# Design review: a minibinder against a bacterial S23 ribosomal protein

The target is a bacterial protein annotated as S23 ribosomal protein, possibly a single domain of it. Its binding site is mostly helical. Phe20, Phe24 and Phe97 form an aromatic patch, bordered by Arg16, Lys23, Lys27, Lys101, Asp93 and Ser94, with a loop carrying Ile90 and Lys91 alongside.

Target sequence: MATGIENLIIYKQSERIEIFLHKFTEKFPVDERYRMVDQIRRASNAISSNIAESYGRYSYKEKVRYMHIARGEASELRQLIIRAQKKNYIKEDSMKFVEEKITELMKGINGYIKFLRNKDNQLTA

Starting binder: SDDDEEAEEDYDDLKAAALLMIENSDDEDATNAVQEALDDIREAVDESDDSDEVLEGGVERLRAIAREFGLDPSDLNEFAARLARSRQ

Backbone model:
Amino acid sequence: MATGIENLIIYKQSERIEIFLHKFTEKFPVDERYRMVDQIRRASNAISSNIAESYGRYSYKEKVRYMHIARGEASELRQLIIRAQKKNYIKEDSMKFVEEKITELMKGINGYIKFLRNKDNQLTA
Amino acid sequence: SDDDEEAEEDYDDLKAAALLMIENSDDEDATNAVQEALDDIREAVDESDDSDEVLEGGVERLRAIAREFGLDPSDLNEFAARLARSRQ
Repeated sequence: MATGIENLIIYKQSERIEIFLHKFTEKFPVDERYRMVDQIRRASNAISSNIAESYGRYSYKEKVRYMHIARGEASELRQLIIRAQKKNYIKEDSMKFVEEKITELMKGINGYIKFLRNKDNQLTA
Repeated sequence: SDDDEEAEEDYDDLKAAALLMIENSDDEDATNAVQEALDDIREAVDESDDSDEVLEGGVERLRAIAREFGLDPSDLNEFAARLARSRQ
């Protein structure tokens, strides 16, 4: 019973965050298109891309490395959304909604890293 | 379970559509009405055996708010269309 990446909860969560932010950033000022909008969209895409890279790697050590990168991108994205709210590009309730989803994703990433590390230890123990 | 996760995702999609609907509104009464509706819908989804029925009622409530306050319901209607397709 093989599972595809589409069944990985954190991958699905990262995709949903990217889609939410695509819609929210459409409402940002036009002069931010190649600045903050680009930064947010790149960071949100990088989360799912690094989860996918982790999924495709053979070794548990490499899987963990890409998951750390995904977590860093999630942390950057969260700060960008907070800054967008401080600039009044997104309302507080919308920022809190997305921030909460990013925080949930980061918790899931941490749990997945722990799982991968346990698998690595079982192979090397 | 899968059913609980799907209901939470559907609620989140509805919430995103509602937040987008009020994103450009300066009307505090409209914002408060949408937020109150979202809180009530969340509670109803948590308590219901049929989340799709609750979400459909939630869509109609949010549409009524959009009509009352002159809000653009495009994102809400897109959600409603997706929900209707999933029920085939």

The 88-residue binder lays its first helix across this site, with further contacts from the following loop and from helices 2 and 4. All structures and binding outcomes here are computed predictions, with nothing measured. Each step makes one or more swaps in the parent, the best design up to that point. Swapped residues always belong to the binder.

## Step 1: Glu9→Arg

The Glu9→Arg variant is predicted to be affinity-lowering. In helix 1, Glu9 forms a salt bridge with target Lys12 and rests against target Arg16. Arginine keeps the Arg16 contacts but puts a positive charge beside Lys12, so repulsion is a likely cause. The parent stays.

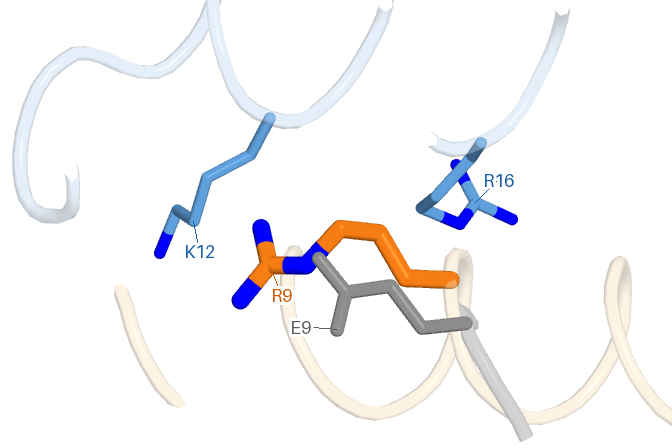
Glu9→Arg beside target Lys12 and Arg16, with the old side chain gray, the new one orange and target residues blue. These views use one predicted model apiece and draw its polar contacts as dashes; some don't hold up in repeat predictions, and the text doesn't count them.

## Step 2: Glu9→Asp and Ser25→Pro

Versus the parent, this variant is predicted to be a far weaker binder, and it is dropped. It has no reliable placement on the target. Aspartate shortens the acid facing target Lys12. Proline restricts the loop where the backbone of Ser25 hydrogen-bonds to target Lys91, a plausible problem that this pair cannot isolate.

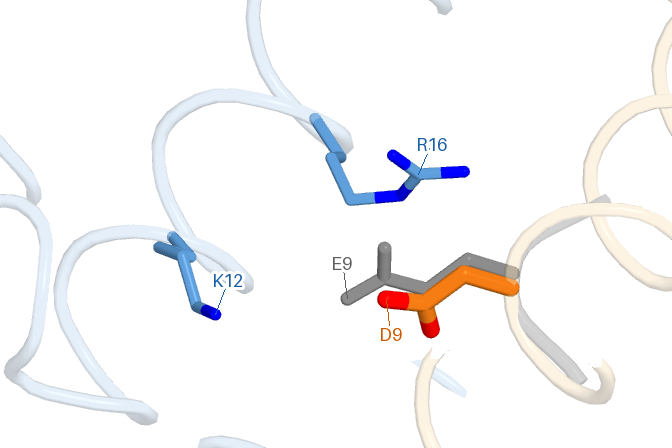
Glu9→Asp with target Lys12 and Arg16.

## Step 3: Glu9→Thr, Leu20→Ala and Gln35→Asn

With these swaps, the binder is expected to bind much less strongly, so the parent stands. Leu20, in helix 1, lies against target Lys23, Phe24 and Lys27, whereas alanine reaches only Phe24. Thr9 gives up the bridge to target Lys12, while Asn35 in helix 2 preserves the hydrogen bond to target Asp93. Reduced hydrophobic coverage at position 20 may contribute.

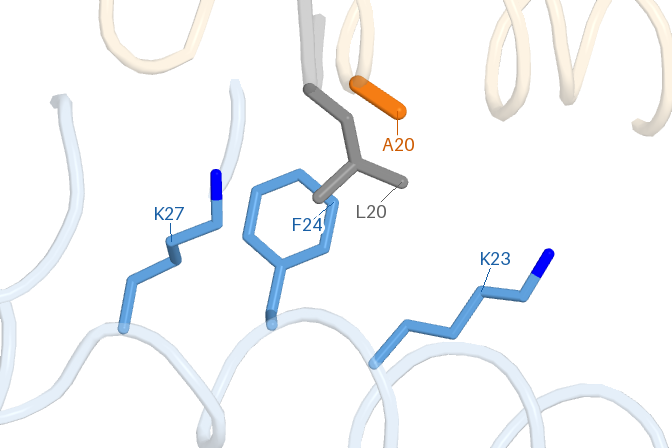
Leu20→Ala with target Lys23, Phe24 and Lys27.

## Step 4: Asp12→Glu and Asp75→Glu

In this binder, the pair sharply reduces predicted binding and is set aside. Both longer acids keep their salt bridges, position 12 in helix 1 to target Lys101 and position 75 in helix 4 to target Lys23. However, Glu12 loses the contact Asp12 has with target Phe97, and binder Glu9 loses its backbone hydrogen bond to target Arg16. Length seems to matter as well as charge at one or both positions.

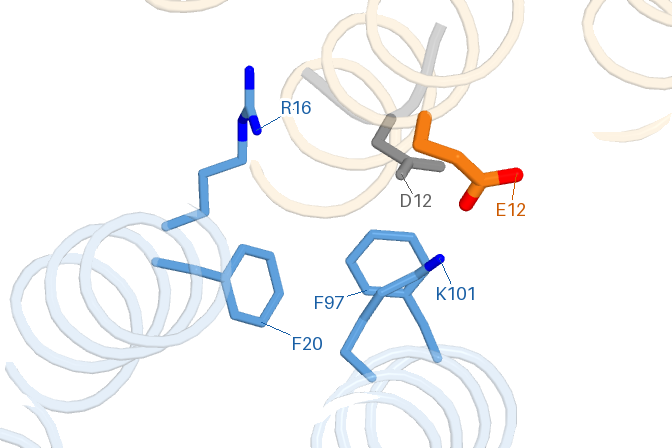
Asp12→Glu with target Arg16, Phe20, Phe97 and Lys101.

## Step 5: Asp12→Thr, Asp13→Ser and Glu23→Leu

Under these swaps, predicted affinity falls steeply, and the parent is retained. No dependable complex emerges. In the parent, Asp12 and Asp13 pair with target Lys101 and Arg16, while Glu23 hydrogen-bonds to target Ser94 and the backbone of target Lys91. Removing these helix 1 acids together probably strips away too much polar anchoring.

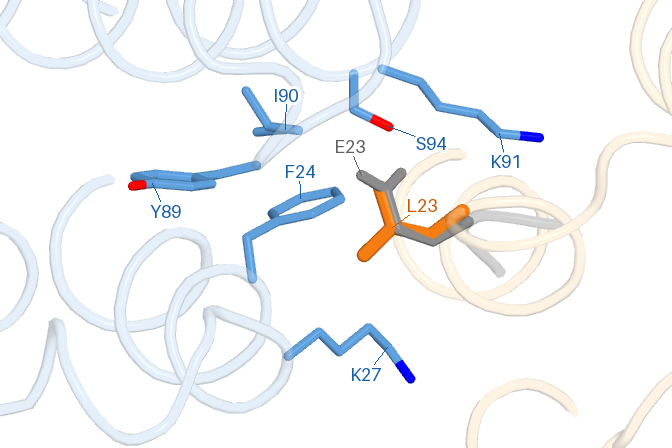
Glu23→Leu, overlaid on the parent's pose, with target Phe24, Lys27, Tyr89, Ile90, Lys91 and Ser94.

## Step 6: Gln35→Tyr and Arg82→Gln

This variant is classed as affinity-lowering in the prediction and is not kept. Tyrosine leans against target Asp93 without the hydrogen bond glutamine makes, and the backbone bond from binder Ile22 to target Lys91 disappears. Position 82, in helix 4, has no lasting target contact either way. The bulky ring may unsettle this edge of the interface.

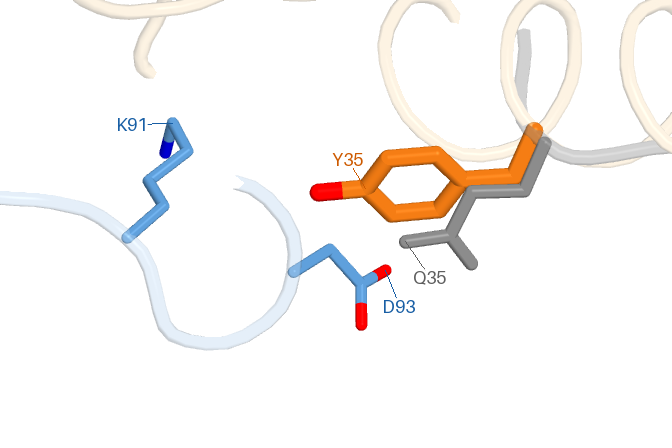
Gln35→Tyr with target Lys91 and Asp93.

## Step 7: Glu9→Asp, Gln35→Tyr and Ala84→Arg

Compared with the parent, this is probably the weaker binder by prediction, and it is discarded. Asp9 bridges to target Arg16 instead of Lys12, and position 84 in helix 4 stays out of contact. Tyr35 does hydrogen-bond to target Asp93 here, yet binder Ile22 again loses its bond to target Lys91. That recurring loss suggests tyrosine disturbs its surroundings.

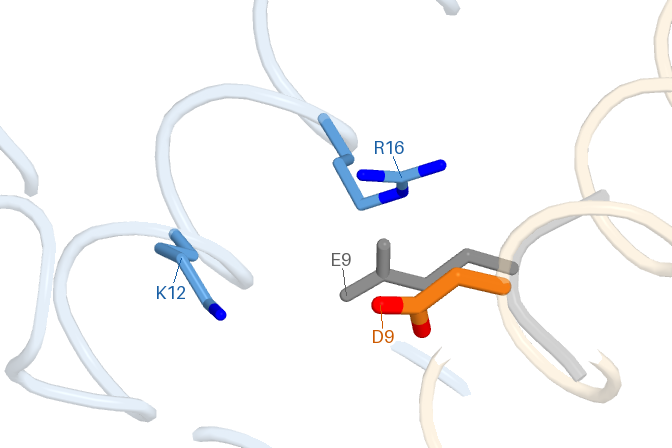
Glu9→Asp with target Lys12 and Arg16.

## Step 8: Ile22→Thr

With Ile22→Thr, the binder is expected to bind more strongly, and it becomes the parent. Both residues, late in helix 1, hydrogen-bond to target Lys91 through the backbone. Neighboring binder Glu23 gains contact with target Phe24, but that also happens in the less favorable variants of steps 3, 4 and 7. The contacts therefore leave the gain unexplained.

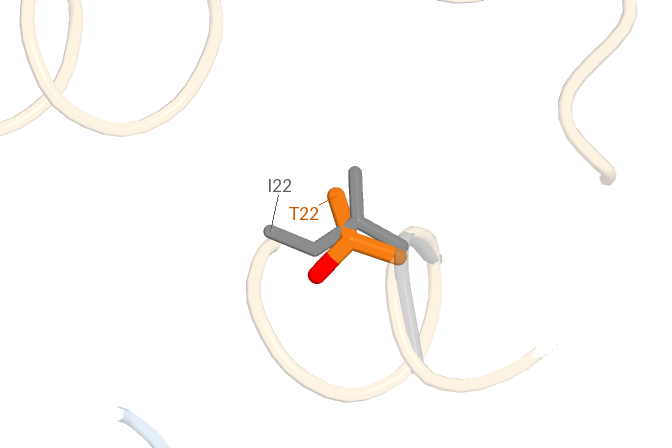
Ile22→Thr, with no target residue near enough to be drawn.

## Step 9: Glu5→Val and Glu23→Met

Together, these swaps greatly reduce modelled binding and are left behind. Glu5, early in helix 1, only grazes target Ile9, and valine makes no lasting contact. Methionine lies against target Phe24, Lys27 and Phe28, abandoning Ile90 and the hydrogen bonds to Lys91 and Ser94. Binder Thr22 also lets go of Lys91. Hydrophobic contact appears a poor replacement for this polar network.

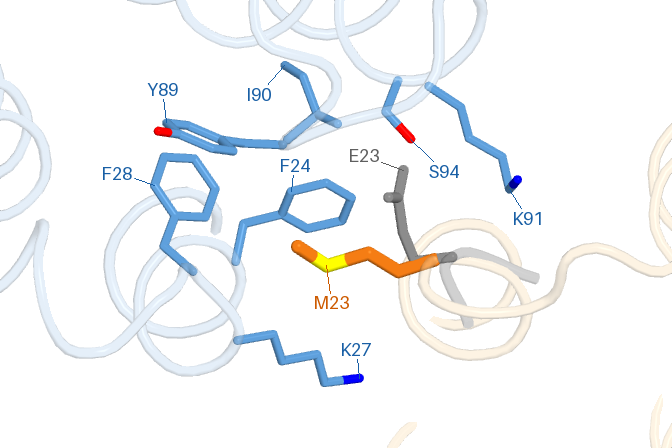
Glu23→Met with target Phe24, Lys27, Phe28, Tyr89, Ile90, Lys91 and Ser94.

## Step 10: Glu5→Ile, Glu9→Asn and Asp27→Ser

Under these swaps, computed affinity moves upward, and all three enter the parent. Asn9 keeps the packing and backbone hydrogen bond with target Arg16 but no longer engages target Lys12, so that salt bridge is dispensable here. Neither Ile5 nor the loop residue Ser27 holds a target contact. Each swap removes an acid from a very acidic binder, possibly easing internal repulsion, but the contacts do not account for the improvement.

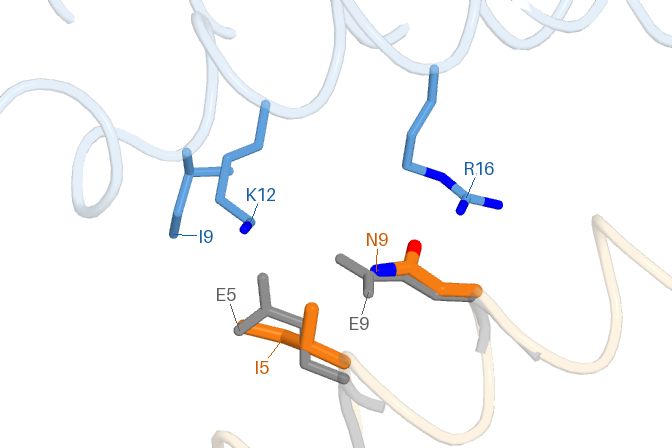
Glu9→Asn and Glu5→Ile with target Ile9, Lys12 and Arg16.

## Step 11: Asn77→Asp

The Asn77→Asp variant is predicted to be roughly affinity-preserving, and the parent keeps Asn77. Neither side chain at this helix 4 position engages the target, which probably explains why the added charge matters little.

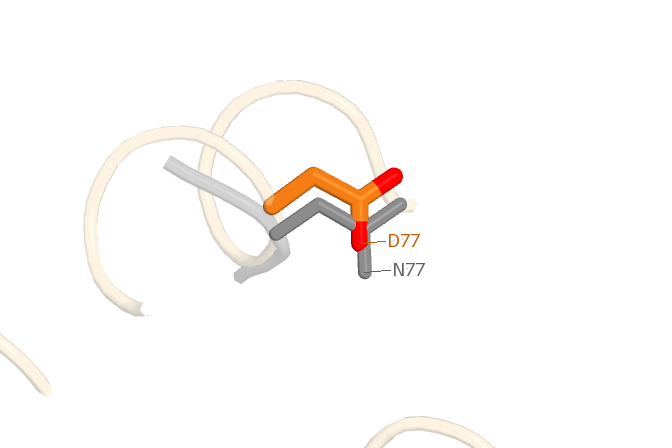
Asn77→Asp, with no target residue within drawing range.

## Step 12: Lys15→Arg, Leu19→Met and Glu78→Leu

Against the parent, this variant is modelled as a much weaker binder and is rejected. In helix 1, Arg15 stays against target Phe97 and adds a salt bridge to target Glu100. Met19 keeps the leucine's contacts with target Asp93 and Phe97 but trades Phe24 for Ser94. Leu78, in helix 4, forfeits the bridge to target Lys23, and binder Glu23 slips off target Ile90. These losses apparently outweigh the new bridge.

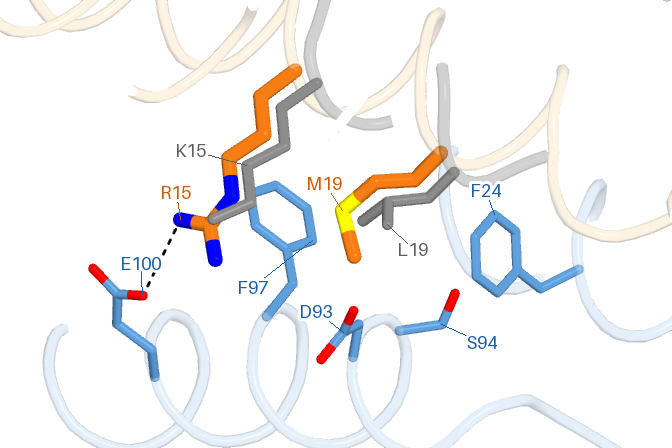
Leu19→Met and Lys15→Arg with target Phe24, Asp93, Ser94, Phe97 and Glu100.

## Step 13: Asp13→Lys and Gln35→Val

Edited this way, the binder is expected to bind far less strongly, so the parent remains. Its position on the target becomes uncertain. Lysine reverses the charge that pairs with target Arg16, and valine's side chain cannot hydrogen-bond to target Asp93. Either change could be responsible.

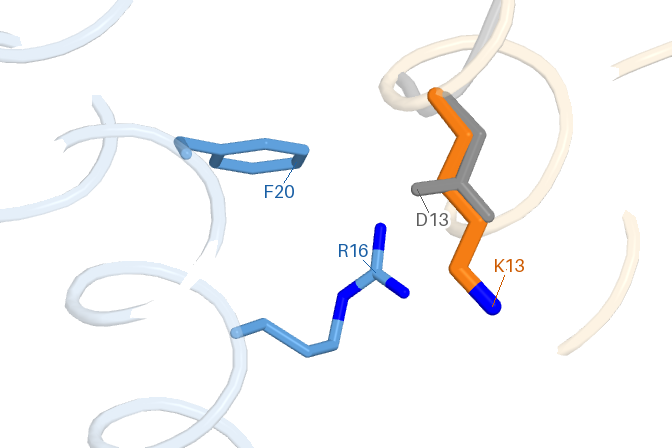
Asp13→Lys, overlaid on the parent's pose, with target Arg16 and Phe20.

## Step 14: Lys15→Arg, Ala16→Glu and Leu20→Asp

In this binder, the combination cuts predicted binding severely and is not adopted. No trustworthy bound arrangement is found. In the parent, Lys15 lies along target Phe97, Ala16 in helix 1 nestles against target Phe20 and Phe97, and Leu20 covers target Phe24. Acids at positions 16 and 20 would likely have to shed water against aromatic rings that offer little in return.

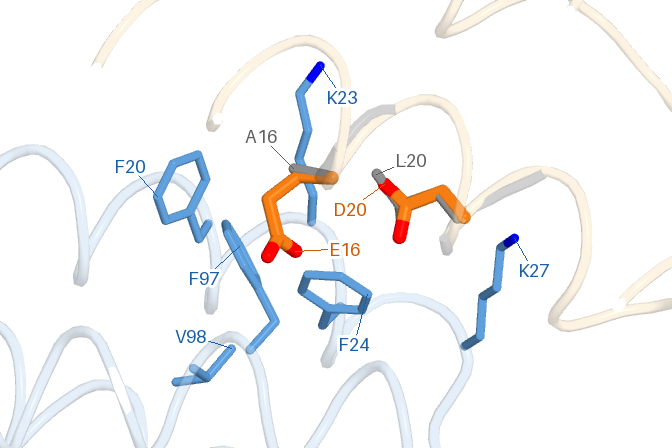
Ala16→Glu and Leu20→Asp, overlaid on the parent's pose, with target Phe20, Lys23, Phe24, Lys27, Phe97 and Val98.

## Step 15: Asn9→Leu, Ala16→Lys and Ser25→Thr

Under these swaps, modelled affinity drops a long way, and the parent is unchanged. Again no convincing complex forms. Leucine removes a polar group beside target Arg16, while threonine adds a methyl to the loop by target Lys91. Lysine is the likeliest culprit, since it puts a long, charged chain where a small alanine meets target Phe20 and Phe97.

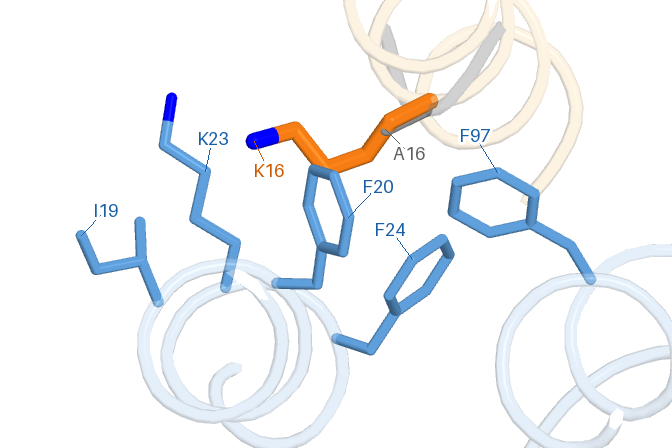
Ala16→Lys, overlaid on the parent's pose, with target Ile19, Phe20, Lys23, Phe24 and Phe97.

## Step 16: Leu19→Thr, Glu23→Phe and Ser25→Tyr

This variant is predicted to be strongly affinity-lowering and goes no further. It does not dock reliably. Threonine offers less hydrophobic surface to target Phe24 and Phe97, phenylalanine cannot reproduce the glutamate's hydrogen bonds to target Lys91 and Ser94, and tyrosine adds bulk to the loop. Their separate effects cannot be resolved.

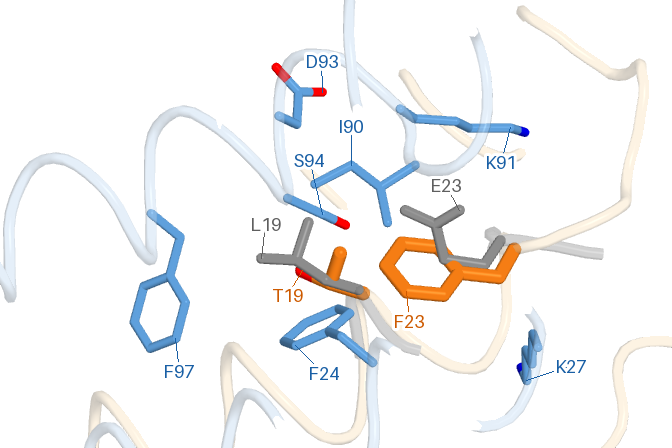
Glu23→Phe and Leu19→Thr, overlaid on the parent's pose, with target Phe24, Lys27, Ile90, Lys91, Asp93, Ser94 and Phe97.

## Step 17: Leu20→Gln

Versus the parent, the Leu20→Gln variant is predicted to be much the weaker binder, and leucine stays. Glutamine still touches target Lys23 and Phe24, though the backbone hydrogen bond to target Lys27 is lost. This lone swap, consistent with the alanine and aspartate variants, suggests that position 20 needs a sizable nonpolar side chain over Phe24.

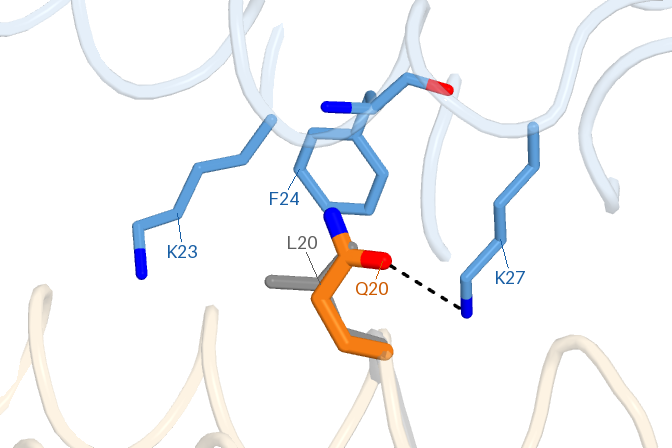
Leu20→Gln with target Lys23, Phe24 and Lys27.

## Step 18: Ser25→Thr and Gln35→Arg

With these swaps, the binder is expected to bind more strongly, and both are kept. Thr25 maintains the loop's backbone hydrogen bond to target Lys91. Arg35 replaces a neutral hydrogen bond to target Asp93 with a salt bridge. Charge complementarity is the most evident explanation, although neither swap is tested alone.

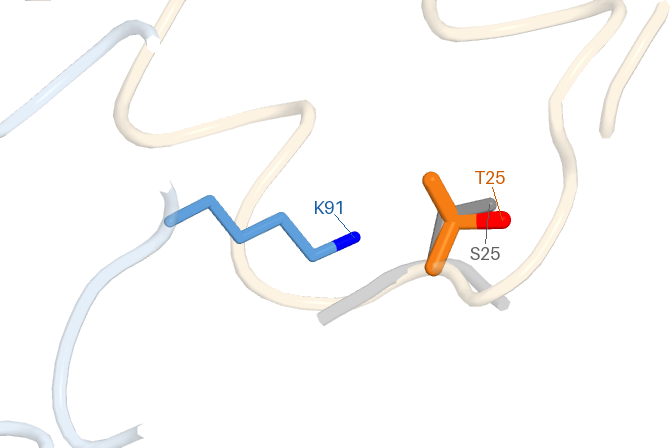
Ser25→Thr with target Lys91.

## The resulting design

The best design overall comes from step 18 and carries Glu5→Ile, Glu9→Asn, Ile22→Thr, Ser25→Thr, Asp27→Ser and Gln35→Arg. It is predicted to bind far better than the starting binder, with a confidently modelled interface.

Final binder: SDDDIEAENDYDDLKAAALLMTENTDSEDATNAVREALDDIREAVDESDDSDEVLEGGVERLRAIAREFGLDPSDLNEFAARLARSRQ

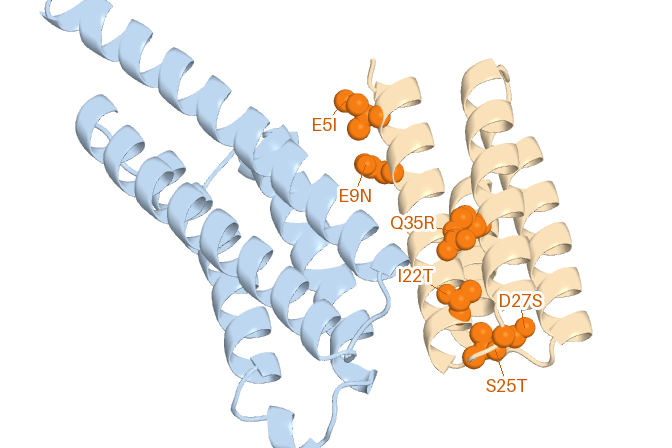
The whole final complex, with the target pale blue, the binder pale orange and side chains that differ from the start as orange spheres.

## What this target wants from a binder

The predictions favor a nonpolar center on helix 1: a small Ala16 against target Phe20 and Phe97, Leu19 across target Phe24 and Phe97, and Leu20 over target Phe24. Binder Lys15 also lies along Phe97. The evidence is most direct for Leu20, since the other positions change only in combinations.

Around that center, they favor keeping the charge pairs: binder Asp12 with target Lys101, Asp13 with target Arg16, Asp75 and Glu78 with target Lys23, and Arg35 with target Asp93. Binder Glu23 supplies hydrogen bonds to target Lys91 and Ser94, supported by backbone bonds from Thr22 and Thr25 to Lys91. A neutral asparagine suffices at binder position 9.

The predictions disfavor arginine at binder position 9 and glutamine at 20. With less certainty about individual causes, they also argue against charge or bulk at 16, shrinking Leu20, hydrophobic residues at 23, tyrosine at 35, proline at 25, and lengthening Asp12 and Asp75 together. The favored changes lie around the rim and leave the central side chains intact.